# Swapping side chains on a nanobody against a STAS/SEC14 protein

A helical stretch, a loop and a neighbouring strand form a patch of greasy, polar and charged side chains on a STAS/SEC14 domain-containing protein from Hymenobacter. This is the surface our binder, a 113-residue nanobody, is modelled to cover.

The target: MPDSIDRSLLDLQYRPDLHILTARWLRDASLPELQQAHRALQATAQAHNAFHWLMDRRRFSPNPEIAQWVAHEWLPDIARTASSHLRLASLVSPELWHLISTQPDFQEATNTALNAQQPYSVRVFMDEGEAVRWLTSS

The starting nanobody: QVQLQESGGGLVQPGGSLRLSCAASGTTFSSGLLGWYRQAPGKERELVASIWDDGGAQYAESVEGRFTISRDNVKNTLYLQMNSLKPEDTAMYYCRDFSTNSWGQGTQVTVSS

Folding the sequences together gives this model.
């Protein structure tokens, strides 16, 4: 069993009624801490056989290093080992969406994660209800 | 390689309408997110509207209710219907395929009385 997740950083909850893993990011952290939390999230998803994730990043201010690692290492690794297609709904503030869609330091990672040819699907939402509807649609 | 071409810009009076088009050549648009950006002189480029392949759309507050983004996946074309145009809508408009990080060269919209 993996070690417990630092709950001051990440609140992770599986919703069996919806078959959704909900990950709420609560503060900024160092790169190693963020990487460890992402790996714990991945391990929890594997334990629940969960392929539809709500990633609440409305309180999160990422740096480019974690964005690059997520796009080029973490998401591809999940897809390589997943038995079903991952859907990741990224719930963001308008300010975060502006940052990751516009600033040069983030654009390449954002474009990679949103590329429709990926073996996973990432979408961005500012409304949680819309995110959940997408995760529960066929 | 995707190449994007905007058209439909022009000079229009306040309150008028324009329909912008963006065609992809070489390959089709990705099945991911497409969008329209605009850039007025001396300002940063801003996202105006975006749309997923299933029709889910988002709009900047400044254009909501006046602009409508749509896509025709068969014709491989992205549209922006702009109604009730205001002088502050004057800008170069660019289409973007987020998945390929492809941009068009832009089409000018000028709204003047």
């Amino acid at each position: 069993m993996p070690d417990s997740i630092d709950r001051s950083l990440l609140d992770l909850q599986y919703r069996p009624d919806l078959h959704i893993l909900t990950a709420r990011w609560l503060r900024d952290a160092s790169l190693p801490e963020l990487q460890q939390a992402h790996r714990a999230l991945q391990a929890t998803a594997q334990a629940h056989n969960a392929f539809h994730w709500l990633m609440d990043r409305r309180r999160f201010s990422p740096n480019p290093e974690i964005a690059q690692w997520v796009a080029h290492e973490w998401l591809p690794d999940i897809a390589r080992t997943a038995s079903s297609h991952l859907r990741l709904a990224s719930l963001v503030s308008p300010e975060l969406w502006h940052l990751i869609s516009t600033q040069p330091d983030f654009q390449e990672a954002t474009n990679t994660a949103l590329n429709a040819q990926q073996p996973y699907s990432v979408r961005v939402f500012m409304d949680e209800g819309e995110a959940v509807r997408w995760l529960t649609s066929s | 390689q995707v190449q994007l071409q905007e058209s439909g810009g022009g000079l229009v009076q306040p309150g008028g309408s324009l329909r912008l088009s963006c065609a992809a050549s070489g390959t089709t648009f990705s099945s991911g997110l497409l969008g329209w950006y605009r850039q007025a002189p001396g300002k940063e480029r801003e996202l105006v509207a975006s749309i997923w392949d299933d029709g889910g759309a988002q709009y900047a507050e400044s254009v909501e209710g006046r602009f409508t983004i749509s896509r025709d996946n068969v014709k491989n074309t992205l549209y922006l219907q702009m109604n009730s145009l205001k002088p502050e809508d004057t800008a170069m408009y660019y289409c973007r395929d987020f998945s390929t990080n492809s941009w068009g060269q832009g089409t000018q919209v000028t709204v003047s009385s």

All structures and binding changes here are computed, not measured.

At the start, the binder's Leu33, Leu47 and Phe98 rest against the target's Trp97. Its second binding loop, CDR2, meets target Arg123, while its third, CDR3, reaches target Ser101, Asn111 and Asn115. Each step swaps binder residues in the working design, the best one so far.

## Tyrosine for Gly32, threonine for Arg96

How do tyrosine in place of Gly32 and threonine in place of Arg96 change binding? They erode predicted binding.

Gly32 only grazes target Ala116, while Arg96 hydrogen-bonds to target Asn111 and the Ser101 backbone. The variant cannot be placed reliably, but tyrosine may crowd the loop, or threonine may fall short of those partners. The starting design stays.

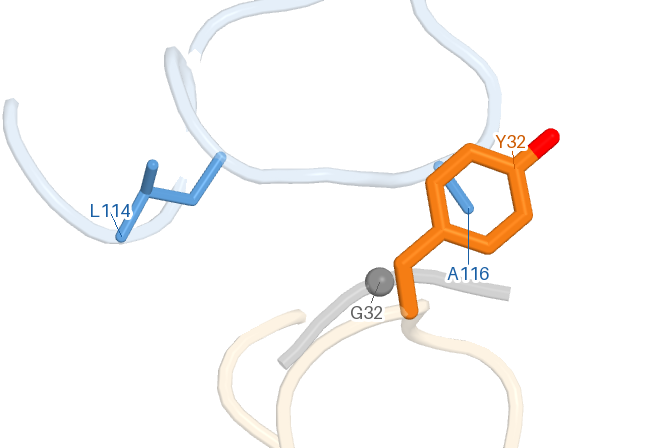
Tyrosine in place of Gly32 near target Leu114 and Ala116, with the old residue gray, the new orange and the target's blue. In every panel, a dashed line is a polar contact in that particular model; only those that persist from model to model count as bonds in the text.

## Phenylalanine for Trp52, glutamine for Asp54

With phenylalanine in place of Trp52 and glutamine in place of Asp54, does binding go down? Yes, it is predicted to fall, so neither is kept.

Trp52 lies against target Arg123, and Asp54 forms a salt bridge with it. The new contacts are uncertain, though a smaller ring and a lost charge could each loosen that hold.

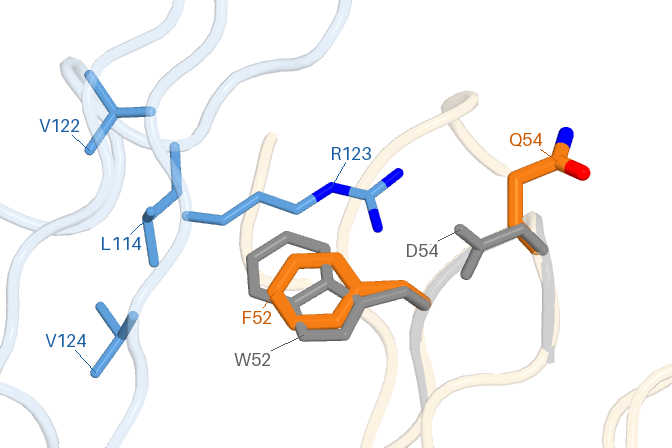
Phenylalanine and glutamine in place of Trp52 and Asp54, overlaid on the earlier pose near target Arg123.

## Leucine for Phe29 and Gln58

What is the verdict on leucine in place of both Phe29 and Gln58? Favourable: predicted binding rises.

Position 29 makes no lasting target contact before or after. Gln58 has none either, but Leu58 settles against target Val124 and Phe125. Covering these greasy side chains plausibly explains the gain, although the swaps are not tested separately. Both enter the working design.

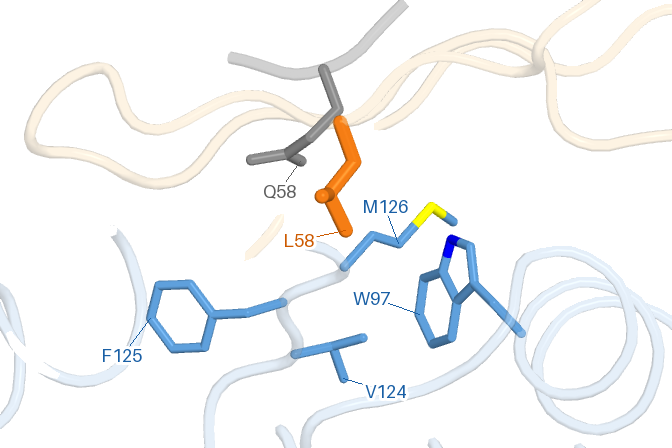
Leucine in place of Gln58, with target Trp97, Val124, Phe125 and Met126.

## Tyrosine for Phe98, aspartate for Ser99

What do tyrosine in place of Phe98 and aspartate in place of Ser99 do to binding? They leave it about level in the model.

Phe98 leans on target Trp97, whereas Tyr98 merely brushes target Asn111. Asp99 keeps serine's hydrogen bonds to target Asn115 and Ala116 and adds packing against the latter. Elsewhere, binder Asn101 stops packing against target Asn111. Gains and losses may cancel, and the working design is unchanged.

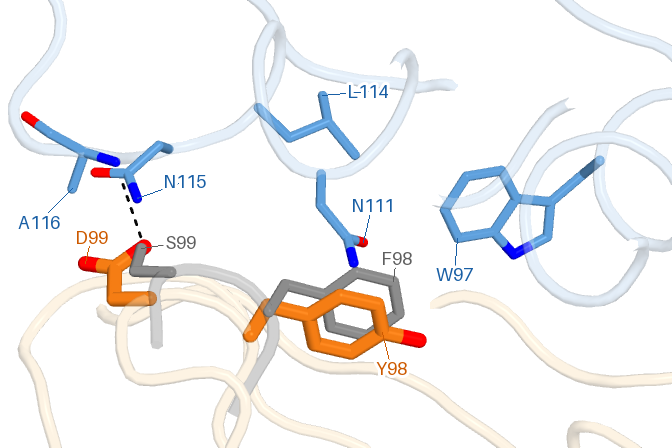
Tyrosine and aspartate in place of Phe98 and Ser99, with target Trp97, Asn111, Asn115 and Ala116.

## Phenylalanine for Leu33, tyrosine for Leu58

Does binding drop with phenylalanine in place of Leu33 and tyrosine in place of Leu58? Yes, the predicted drop is steep.

Leu33 touches target Trp97, and Leu58 covers target Val124 and Phe125. No dependable pose emerges for the variant, perhaps because rigid rings fit poorly where the smaller leucines sit. Both leucines stay.

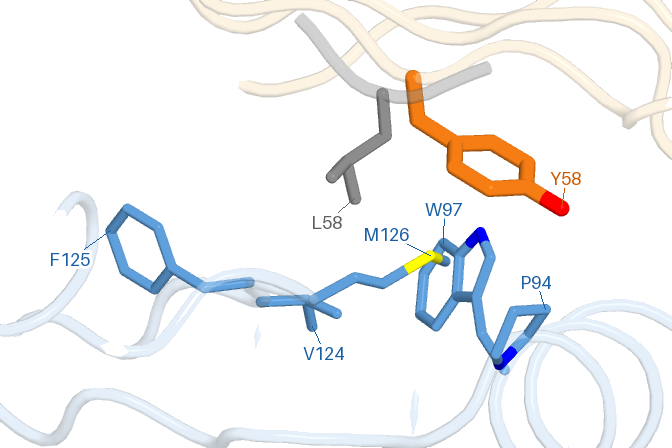
Tyrosine in place of Leu58, with target Trp97, Val124 and Phe125.

## Tyrosine for Asp54, isoleucine for Ser99

How should we judge tyrosine in place of Asp54 and isoleucine in place of Ser99? Very unfavourably: computed binding falls sharply, and both are dropped.

Asp54 pairs with target Arg123, and Ser99 hydrogen-bonds to target Asn115 and Ala116. The new arrangement is unresolved. Tyrosine gives up the charge, however, and branched isoleucine may crowd the target's loop.

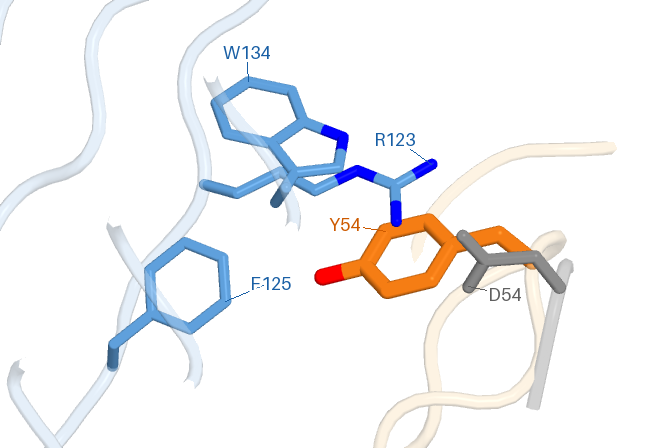
Tyrosine in place of Asp54, overlaid on the earlier pose near target Arg123, Phe125 and Trp134.

## Arginine for Trp52, valine for Leu58

How does binding respond to arginine in place of Trp52 and valine in place of Leu58? It is predicted to weaken greatly.

Trp52 spans target Leu114 and Arg123, while Leu58 reaches target Val124 and Phe125. Without a trustworthy pose, we can only infer that arginine repels Arg123 or that valine is too short. Neither carries forward.

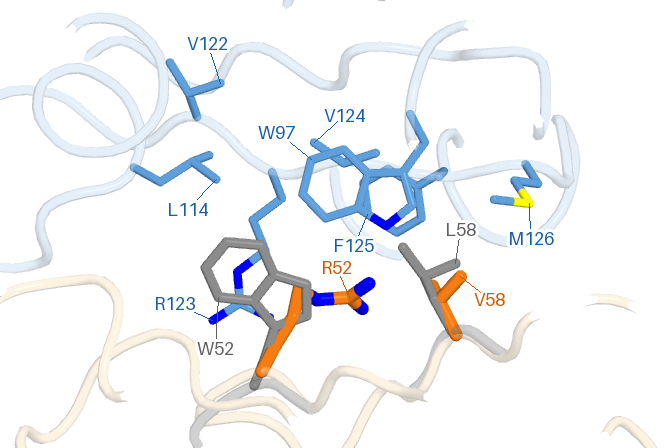
Arginine and valine in place of Trp52 and Leu58, overlaid on the earlier pose near target Arg123 and Val124.

## Serine for Asp53, tyrosine for Leu58

Is binding weaker with serine in place of Asp53 and tyrosine in place of Leu58? Yes, far weaker by prediction, and the pair is discarded.

Serine cannot reproduce Asp53's salt bridge to target Arg123, and tyrosine may disturb the fit at target Val124 and Phe125. The model finds no convincing placement. Tyr58 has now appeared in two losses, but never alone.

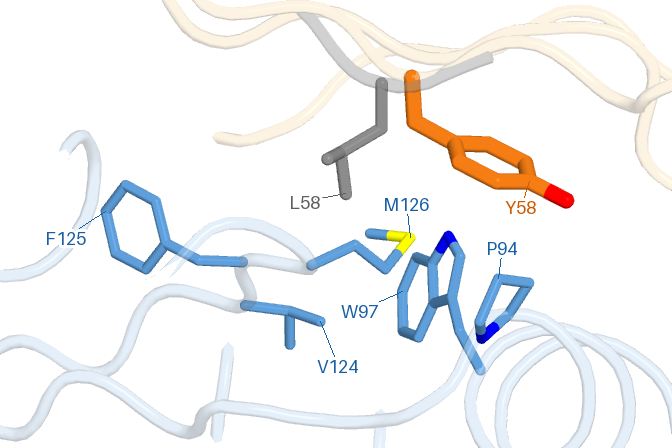
Tyrosine in place of Leu58, beside target Pro94, Trp97, Val124 and Met126.

## Glycine for Ser99, methionine for Asn101

What verdict do glycine in place of Ser99 and methionine in place of Asn101 earn? A poor one: expected binding plunges.

Ser99 holds target Asn115 and Ala116, and Asn101 packs against and hydrogen-bonds to target Asn111. What replaces these contacts is unclear. Glycine may slacken CDR3, and methionine lacks asparagine's hydrogen-bonding amide. The working design stands.

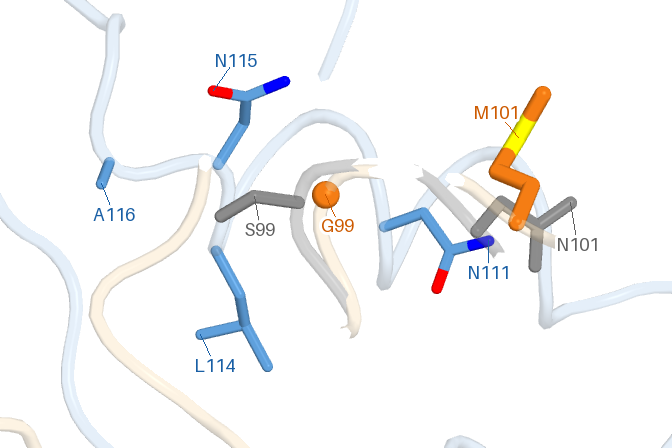
Glycine and methionine in place of Ser99 and Asn101, overlaid on the earlier pose near target Asn111 and Asn115.

## Glutamine for Trp52, valine for Ser99

What happens with glutamine in place of Trp52 and valine in place of Ser99? Modelled binding erodes badly, so both are set aside.

Glutamine offers target Leu114 and Arg123 no broad ring, and valine removes the hydroxyl beside target Asn115 and Ala116. Either loss could matter, but the variant's pose is too uncertain to say.

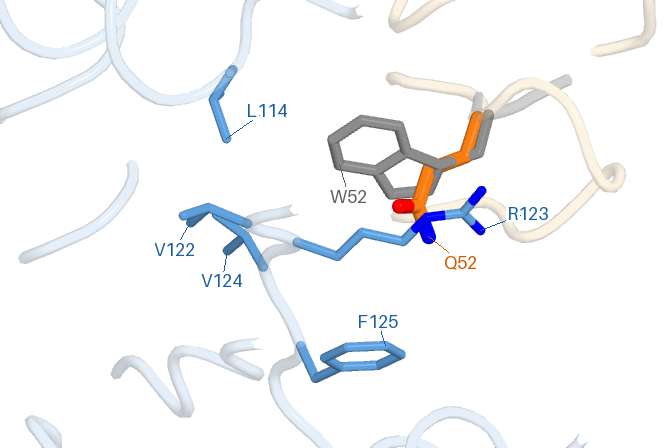
Glutamine in place of Trp52, overlaid on the earlier pose near target Leu114 and Arg123.

## Valine for Leu58, alanine for Phe98

Does binding decline with valine in place of Leu58 and alanine in place of Phe98? Yes, the computed decline is large.

Both swaps trim hydrophobic side chains, one facing target Val124 and Phe125, the other target Trp97. They may leave gaps, though no reliable structure confirms this. Neither is adopted.

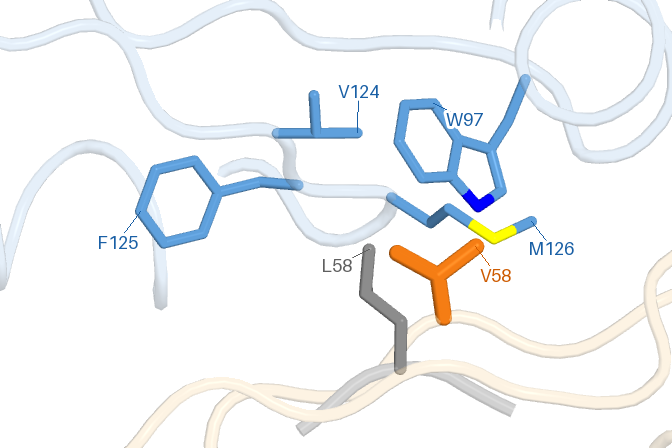
Valine in place of Leu58, with target Trp97, Val124 and Phe125.

## Asparagine for Ser31, glutamate for Arg96

How do asparagine in place of Ser31 and glutamate in place of Arg96 rate? Very favourably: predicted binding climbs sharply.

Position 31 just skims target Ala116 either way. Arg96 hydrogen-bonds to the target's Ser101 backbone and Asn111, whereas Glu96 bonds to target Gln107 and Asn111, whose amides can donate hydrogen bonds to a carboxylate.

Other contacts shift too. Binder Tyr37 gains a hydrogen bond to target Gln107, binder Leu58 reaches target Trp97, and the binder's Phe98 takes over from its Asn101 in packing against target Asn111. Glutamate looks the likelier cause, but its effect is not isolated. Both swaps join the working design.

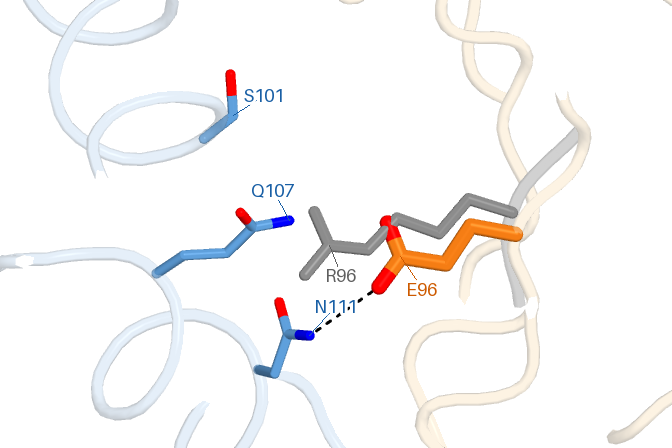
Glutamate in place of Arg96, with target Ser101, Gln107 and Asn111.

## Valine for Asp54, tryptophan for Leu58

How do valine in place of Asp54 and tryptophan in place of Leu58 affect binding? They cut predicted binding severely and are not kept.

Leu58 now nestles among target Trp97, Val124 and Met126, where tryptophan may be too large. Valine also forfeits Asp54's salt bridge to target Arg123. The new contacts cannot be assigned with confidence.

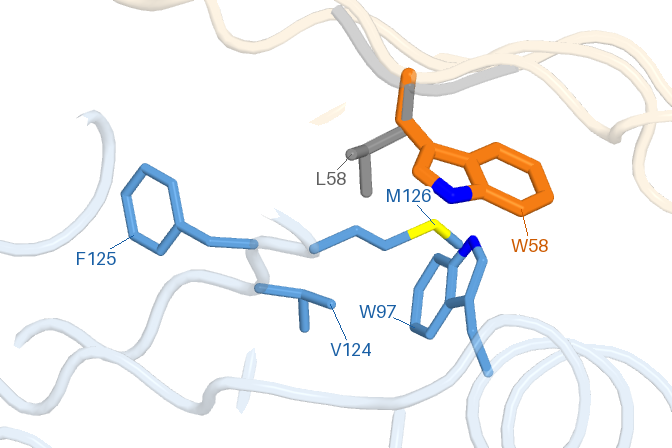
Tryptophan in place of Leu58, overlaid on the earlier pose near target Trp97, Val124 and Met126.

## Tyrosine for Trp52, proline for Asp53

With tyrosine in place of Trp52 and proline in place of Asp53, does binding fall? Yes, a long way in the model.

Tyrosine offers target Leu114 and Arg123 a smaller ring, while proline removes a charged partner of Arg123 and may distort CDR2. With no settled pose, these remain possible explanations. The working design keeps both originals.

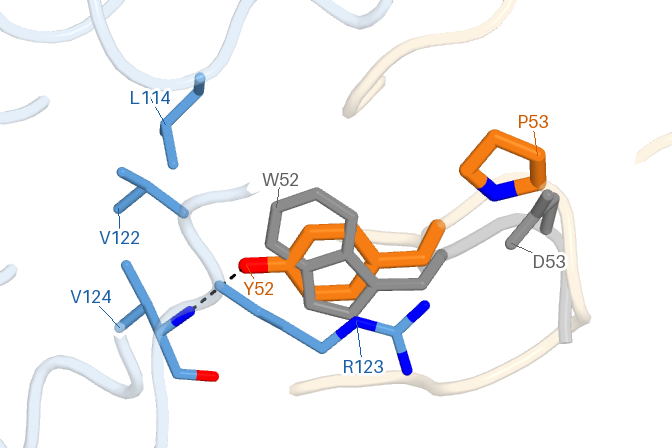
Tyrosine and proline in place of Trp52 and Asp53, with target Leu114 and Arg123.

## Glutamate for Asp54, phenylalanine for Leu58

What is the call on glutamate in place of Asp54 and phenylalanine in place of Leu58? Strongly unfavourable: computed binding is much weaker, and neither stays.

Glutamate retains the charge that suits target Arg123, and phenylalanine the greasiness that suits target Trp97, Val124 and Met126. Yet the model cannot place the variant securely, suggesting that length or shape matters at one or both positions.

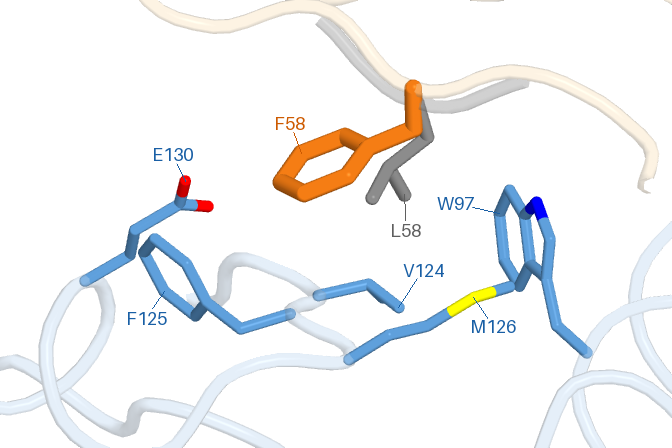
Phenylalanine in place of Leu58, overlaid on the earlier pose near target Trp97, Val124 and Met126.

## Glutamate for Trp52, tyrosine for Phe98

What effect do glutamate in place of Trp52 and tyrosine in place of Phe98 have? Predicted binding suffers heavily, and both are left behind.

Trp52 covers target Leu114 and Arg123, and Phe98 now rests on target Asn111. The variant's contacts are unknown. Tyr98 was part of a neutral pair earlier, which casts suspicion on losing tryptophan, although the working design has changed since.

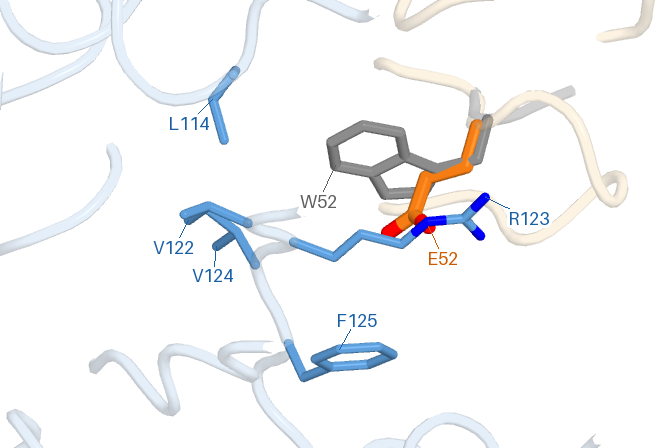
Glutamate in place of Trp52, overlaid on the earlier pose near target Leu114 and Arg123.

## The design with Leu29, Asn31, Leu58 and Glu96

The best design overall is: QVQLQESGGGLVQPGGSLRLSCAASGTTLSNGLLGWYRQAPGKERELVASIWDDGGALYAESVEGRFTISRDNVKNTLYLQMNSLKPEDTAMYYCEDFSTNSWGQGTQVTVSS

It carries leucine in place of Phe29 and Gln58, asparagine in place of Ser31, and glutamate in place of Arg96. It is predicted to bind far better than the start, with moderate confidence in the modelled interface.

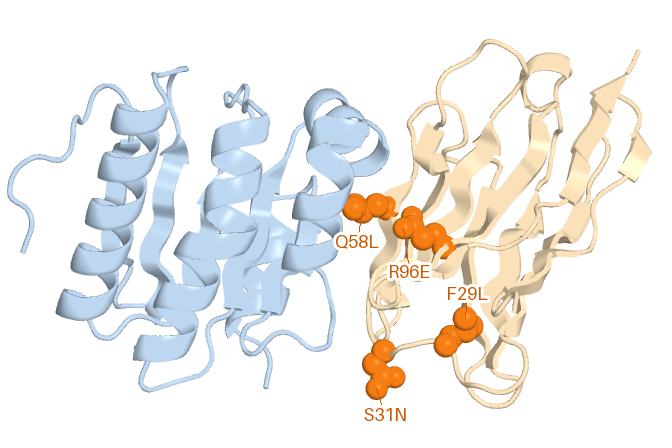
The final complex, with the target pale blue, the binder pale orange and side chains that differ from the start as orange spheres.

## What this target wants

The predictions favour medium-sized hydrophobic side chains around target Trp97. The binder supplies Leu33, Leu47 and Leu58, with the last also touching target Val124 and Met126. At target Arg123, they favour a broad ring and short acids: binder Trp52, which also covers target Leu114, plus binder Asp53 and Asp54.

Along the target's Gln107, Asn111, Asn115 and Ala116, the preference is for hydrogen-bonding partners. Binder Glu96, Ser99 and Asn101 fill that role, helped by framework Tyr37 and Arg45, while binder Phe98 adds packing.

Because every swap comes paired, warnings about single positions are tentative. Still, the predictions argue against replacing the binder's Trp52, removing either CDR2 aspartate, or putting valine or an aromatic ring at position 58. In CDR3, they discourage stripping the ring from position 98 or giving up the polar side chains at 99 and 101.